Target, a bacterial dihydroneopterin aldolase: MADSVFIEGLVVETVVGVYDWEREVTQSLVIDLEMAWDNRVPGHSDDVADALDYATVSGRVETCLKALRPKLLERGAEVLAGILQQEFGVTWLRLTIRKPGAVPGAKAVGVHIERGAR

Starting minibinder, 75 residues: GRWIYVALFKEPDRIDAIVIGENGFAFPYEYDPDTQRISPDPGSYSPPLDAKVVLSPEQQARLDAGKPVILKVEV

The site on the target includes helical W21 and E24, the following loop with V25 and T26, and a strand surface formed by V11, E13, Q27, S28, V30 and P100. A loop running from G101 to K107 completes it. Every structure and binding effect described here comes from a computational model, and none has been measured.

## Mutant 1

Changing the binder's I to L at position 20 and F to Y at position 25, on its second and third strands, gives a poorer predicted binder. Neither this mutant nor the start can be placed reliably on the target, so contacts cannot explain the difference. The start remains the baseline, the best design so far, on which each new mutant is built.

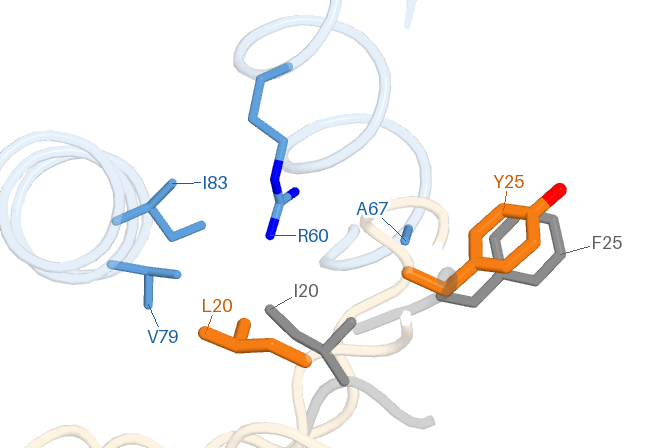
I to L at position 20 and F to Y at position 25, with the old binder laid onto the new pose, old side chains gray, new ones orange, and target R60, A67, V79 and I83 blue. Here and below, any dashes link polar atoms that lie close in one sampled model; the text follows the consensus of the predictions, so the two can differ.

## Mutant 2

G to Y at position 24, in the third strand, is predicted to be deleterious. It adds a large ring where there was no side chain, but the binding mode is still too uncertain to say what that ring meets.

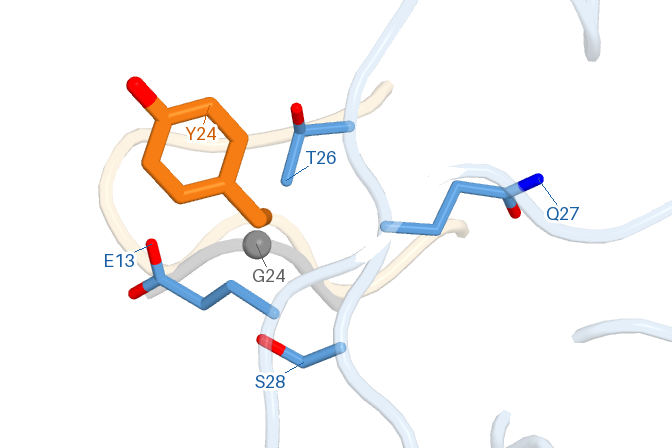
G to Y at position 24, with target E13, T26, Q27 and S28.

## Mutant 3

With F to H at position 25 and A to H at position 26, the predicted effect is negative. The third strand becomes more polar, but there is no trustworthy placement to interpret, and neither mutation can be blamed alone.

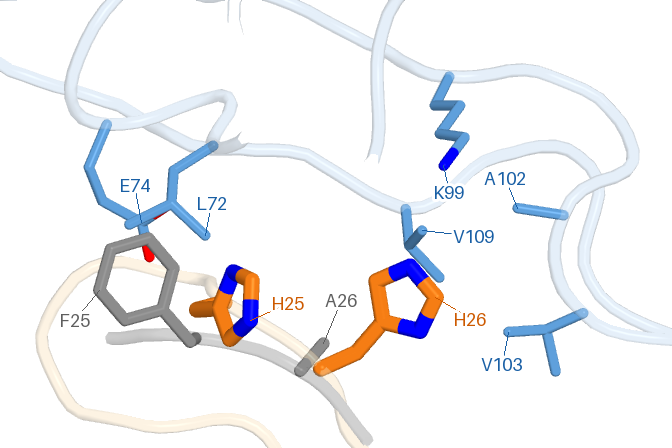
Histidines at positions 25 and 26, with the old binder laid onto the new pose near target L72, E74, K99 and V103.

## Mutant 4

A to V at position 7 makes a better predicted binder. The model now settles on a placement, with V7 on the binder's first strand resting against target W21. Valine's two extra methyl groups plausibly cover the indole ring better than alanine can. This becomes the baseline.

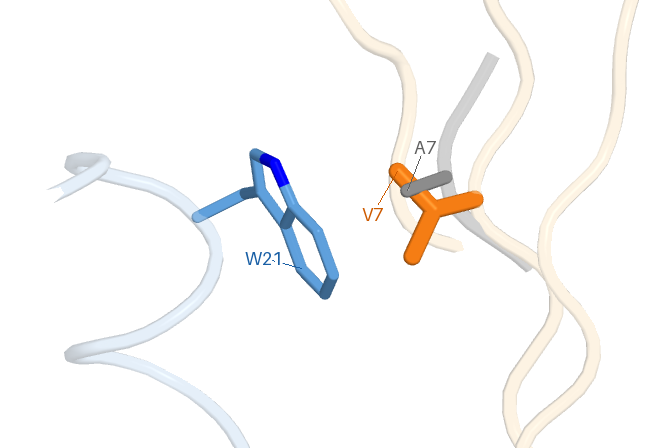
A to V at position 7, with target W21.

## Mutant 5

A to K at position 26 is predicted to be strongly deleterious. The baseline's alanine lies at the fringe of target Q27, P100, G101 and A102, and with lysine the binder loses its reliable placement. There may be too little room for a long, charged side chain.

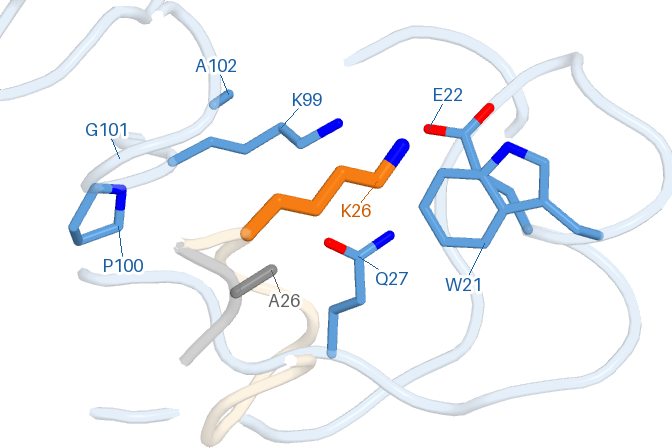
A to K at position 26, laid onto the earlier pose, with target Q27, P100, G101 and A102.

## Mutant 6

After Y to T at position 5, the modelled interface improves. Tyrosine lies against target V25, whereas threonine only grazes it, so the contacts do not account for the gain. Threonine's preference for strands might help. The mutation joins V7 in the baseline.

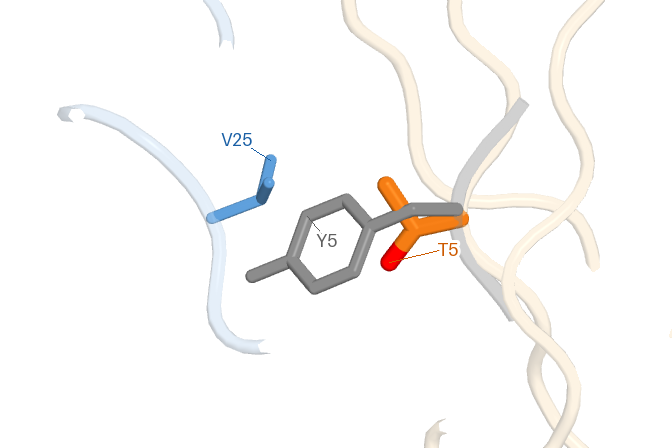
Y to T at position 5, with target V25.

## Mutant 7

Combining G to V at position 24 with F to L at position 25 makes the modelled interaction much weaker. In the baseline, G24 forms a backbone-to-backbone hydrogen bond with target S28, and F25 nestles among target V11, S28, V30 and P100. The mutant has no dependable placement, perhaps because both neighboring anchors are disturbed at once.

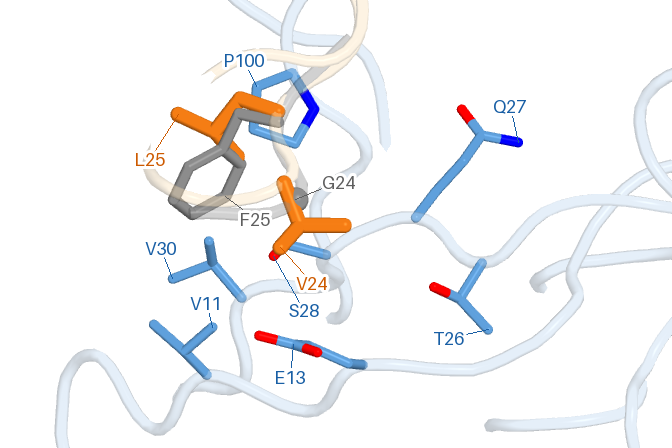
G to V at position 24 and F to L at position 25, with target V11, S28, V30 and P100.

## Mutant 8

F to Y at position 25, on its own, yields a poorer predicted binder. The ring keeps target S28, V30 and P100 but loses V11. The added hydroxyl probably fits badly in this largely nonpolar patch.

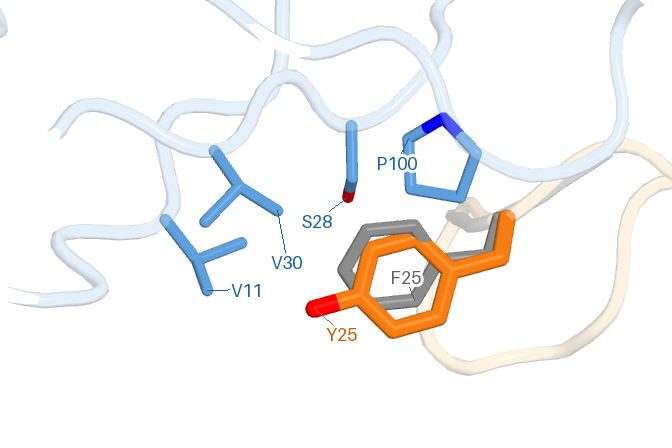
F to Y at position 25, with target V11, S28, V30 and P100.

## Mutant 9

For F to L at position 25 alone, the predicted effect is strongly negative. Leucine retains target S28 and P100 but reaches neither V11 nor V30. Being hydrophobic is apparently insufficient without the ring's length and flat face.

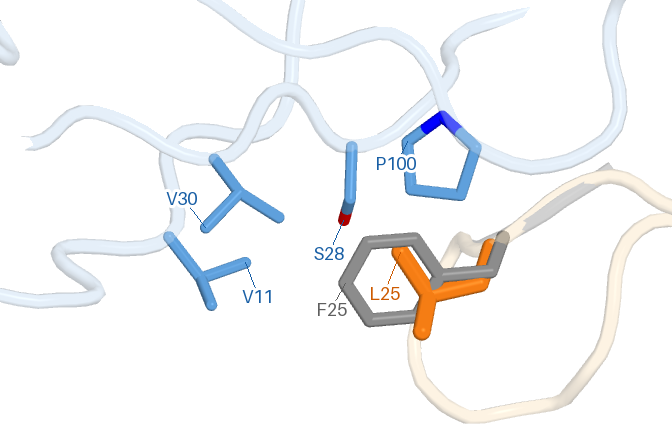
F to L at position 25, with target V11, S28, V30 and P100.

## Mutant 10

With F to K at position 25, the modelled interface deteriorates sharply. The binder can no longer be positioned with confidence. Taking the ring's place by target V11, V30 and P100 would presumably mean burying a charge with no partner.

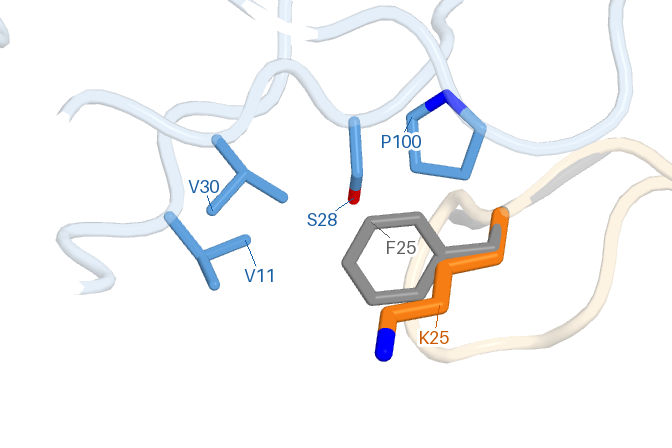
F to K at position 25, with target V11, S28, V30 and P100.

## Mutant 11

F to T at position 25 gives a far poorer predicted binder, again with an uncertain placement. Threonine suits a strand, but it is likely too short and polar to span the patch that phenylalanine covers.

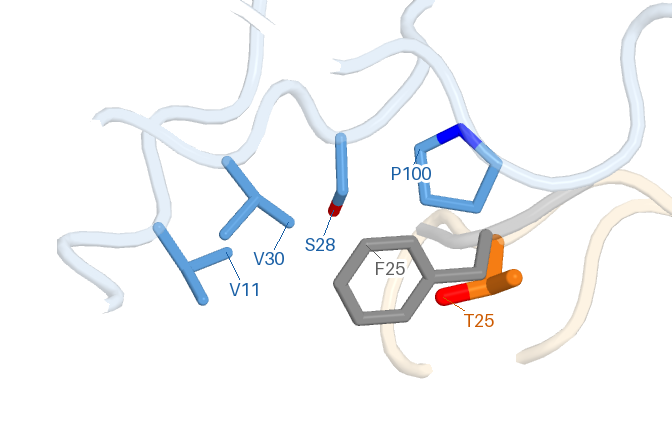
F to T at position 25, with target V11, S28, V30 and P100.

## Mutant 12

D to M at position 41, in a binder loop, is predicted to be beneficial. Aspartate only brushes target P104, while methionine settles against it. A flexible, nonpolar chain is plausibly a better partner for the proline ring than a carboxylate. M41 is carried forward with T5 and V7.

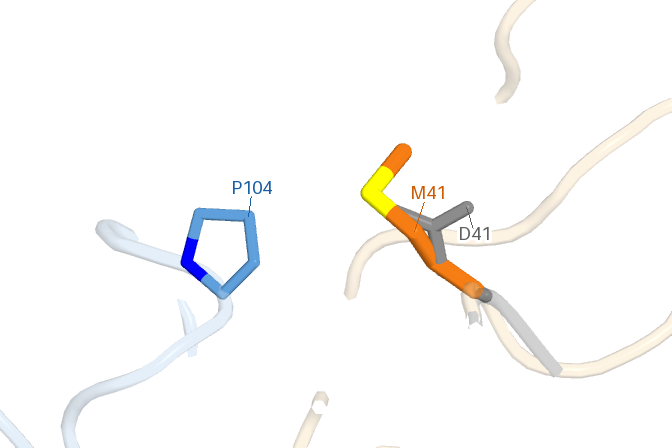
D to M at position 41, with target P104.

## Mutant 13

The mutation I to Y at position 70, on the sixth strand, weakens the modelled interaction. Both residues contact target W21, E24 and V25, so no lost partner explains it. Isoleucine's compact shape may simply fit better.

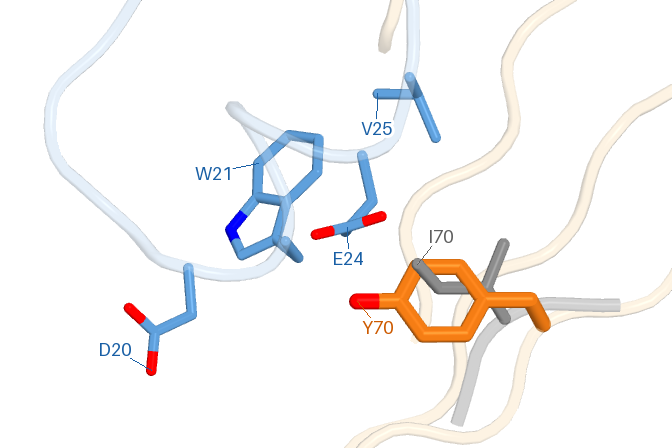
I to Y at position 70, with target D20, W21, E24 and V25.

## Mutant 14

Y to V at position 45 has a negative predicted effect. This loop tyrosine lies along target G105, A106 and K107, whereas valine just skims the last two. A broad ring seems better able to cover this stretch of target loop.

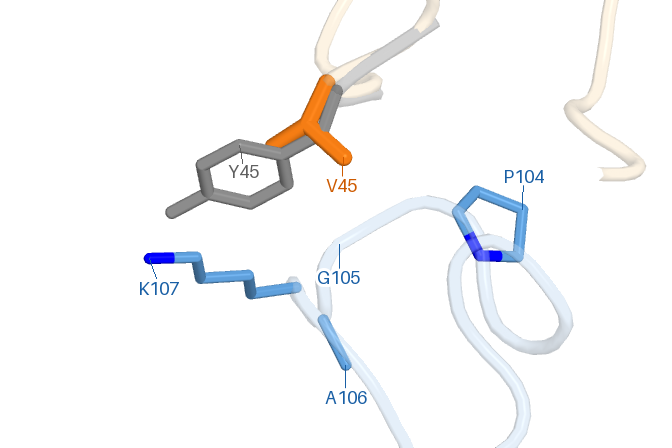
Y to V at position 45, with target P104 through K107.

## Mutant 15

When T to N at position 5 is paired with F to N at position 27, the modelled interface deteriorates. Position 5 stays marginally in touch with target V25. Position 27 gives up target P100 and hardly reaches G101, and binder A26 no longer sits against target Q27. Losing the ring is a plausible cause, though the two mutations are not tested separately.

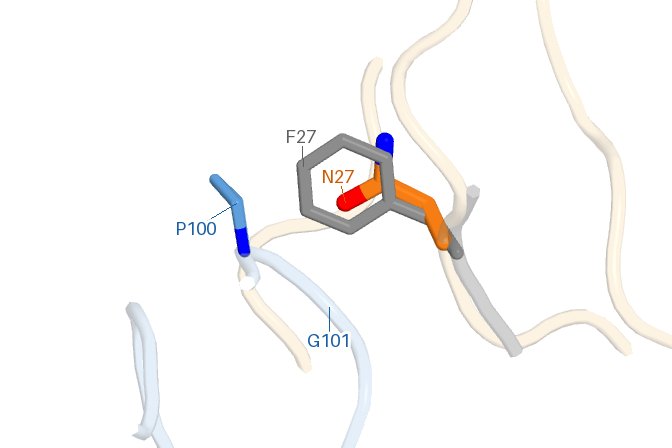
F to N at position 27, with target P100 and G101.

## Mutant 16

A to V at position 26 leaves the modelled interaction much weaker. Valine still meets target Q27, but binder F27 and P28 both lose their hold on target G101. As with lysine, the extra bulk may push this strand away from the target.

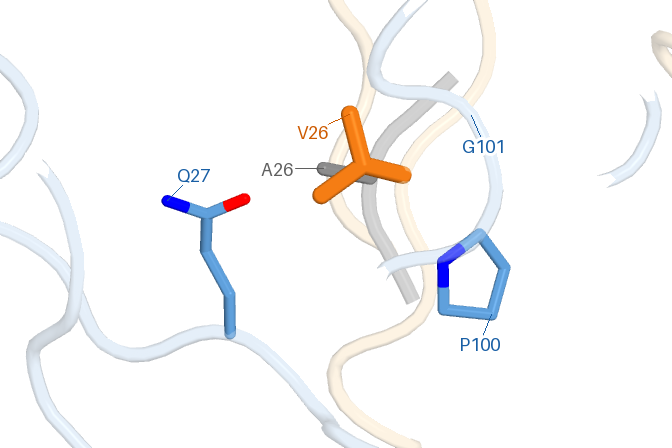
A to V at position 26, with target Q27, P100 and G101.

## Mutant 17

Y to N at position 45 is predicted to be deleterious. Close contact with target G105, A106 and K107 becomes glancing, and binder P28 no longer rests on target G101. Both a polar and a nonpolar smaller residue fall short, suggesting that side chain size matters here.

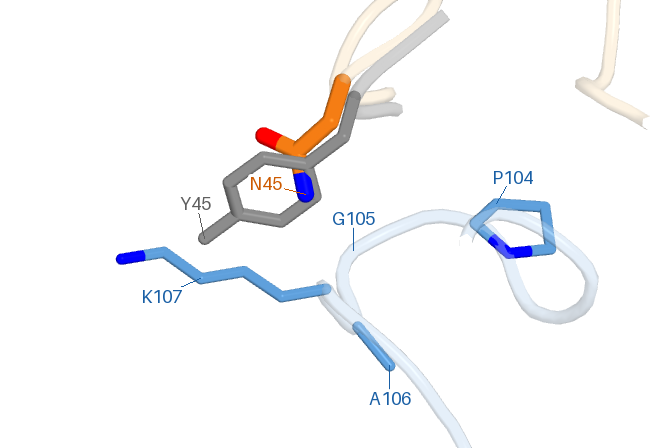
Y to N at position 45, with target P104 through K107.

## Mutant 18

With F to L at position 9 and P to H at position 28, the modelled interaction gets stronger. L9 contacts target W21, as phenylalanine does. H28 keeps proline's contacts with target G101 and P104 and adds a hydrogen bond to the G101 backbone, which proline's side chain cannot make. Meanwhile, binder A26 and F27 lose their close contacts with target Q27 and G101, respectively. The new bond may outweigh those losses, but the gain belongs to the pair, and both mutations are kept.

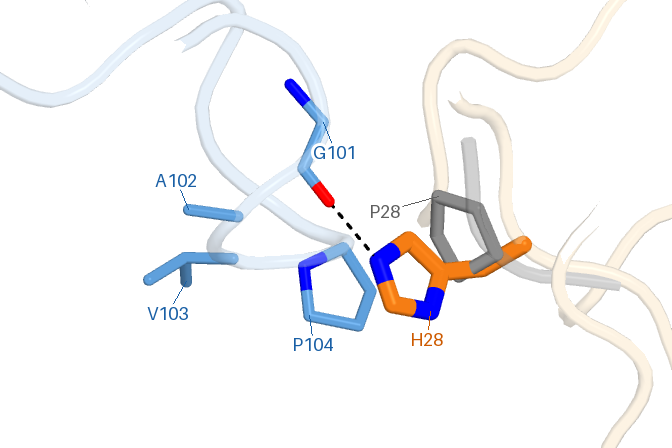
P to H at position 28, with target G101 through P104.

## The resulting design

Mutant 18 is the best overall. It carries T5, V7, L9, H28 and M41, has a confidently modelled interface, and is a far better predicted binder than the start.

Its sequence: GRWITVVLLKEPDRIDAIVIGENGFAFHYEYDPDTQRISPMPGSYSPPLDAKVVLSPEQQARLDAGKPVILKVEV

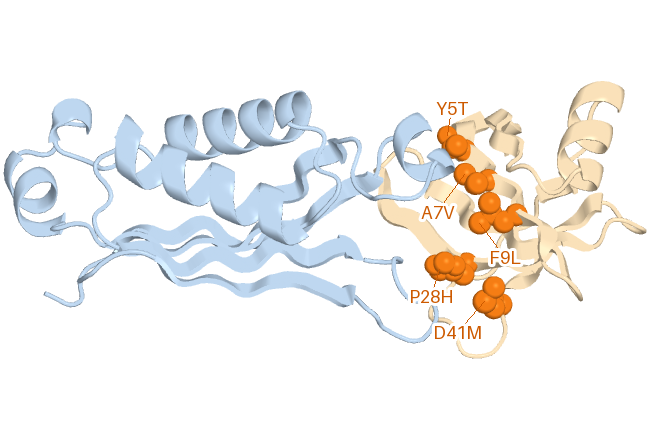
The whole final complex, with the target pale blue, the binder pale orange, and side chains that differ from the start as orange spheres.

## What this target wants

The predictions favor a binder whose N23 and G24 backbone hydrogen bonds to target S28, with phenylalanine at position 25 covering target V11, V30 and P100. Around target W21 and V25 they favor aliphatic side chains, supplied by binder V7, L9, I18, I20, P68 and I70, with threonine preferred to tyrosine at position 5.

Along the target's G101 to K107 loop, the favored design offers a hydrogen bond from H28, contact with target P104 from nonpolar M41 and from S44, and a broad ring at Y45.

The predictions argue most strongly against replacing binder F25 with a nonaromatic residue or enlarging A26. They also disfavor tyrosine at positions 24, 25 and 70, and smaller side chains at position 45.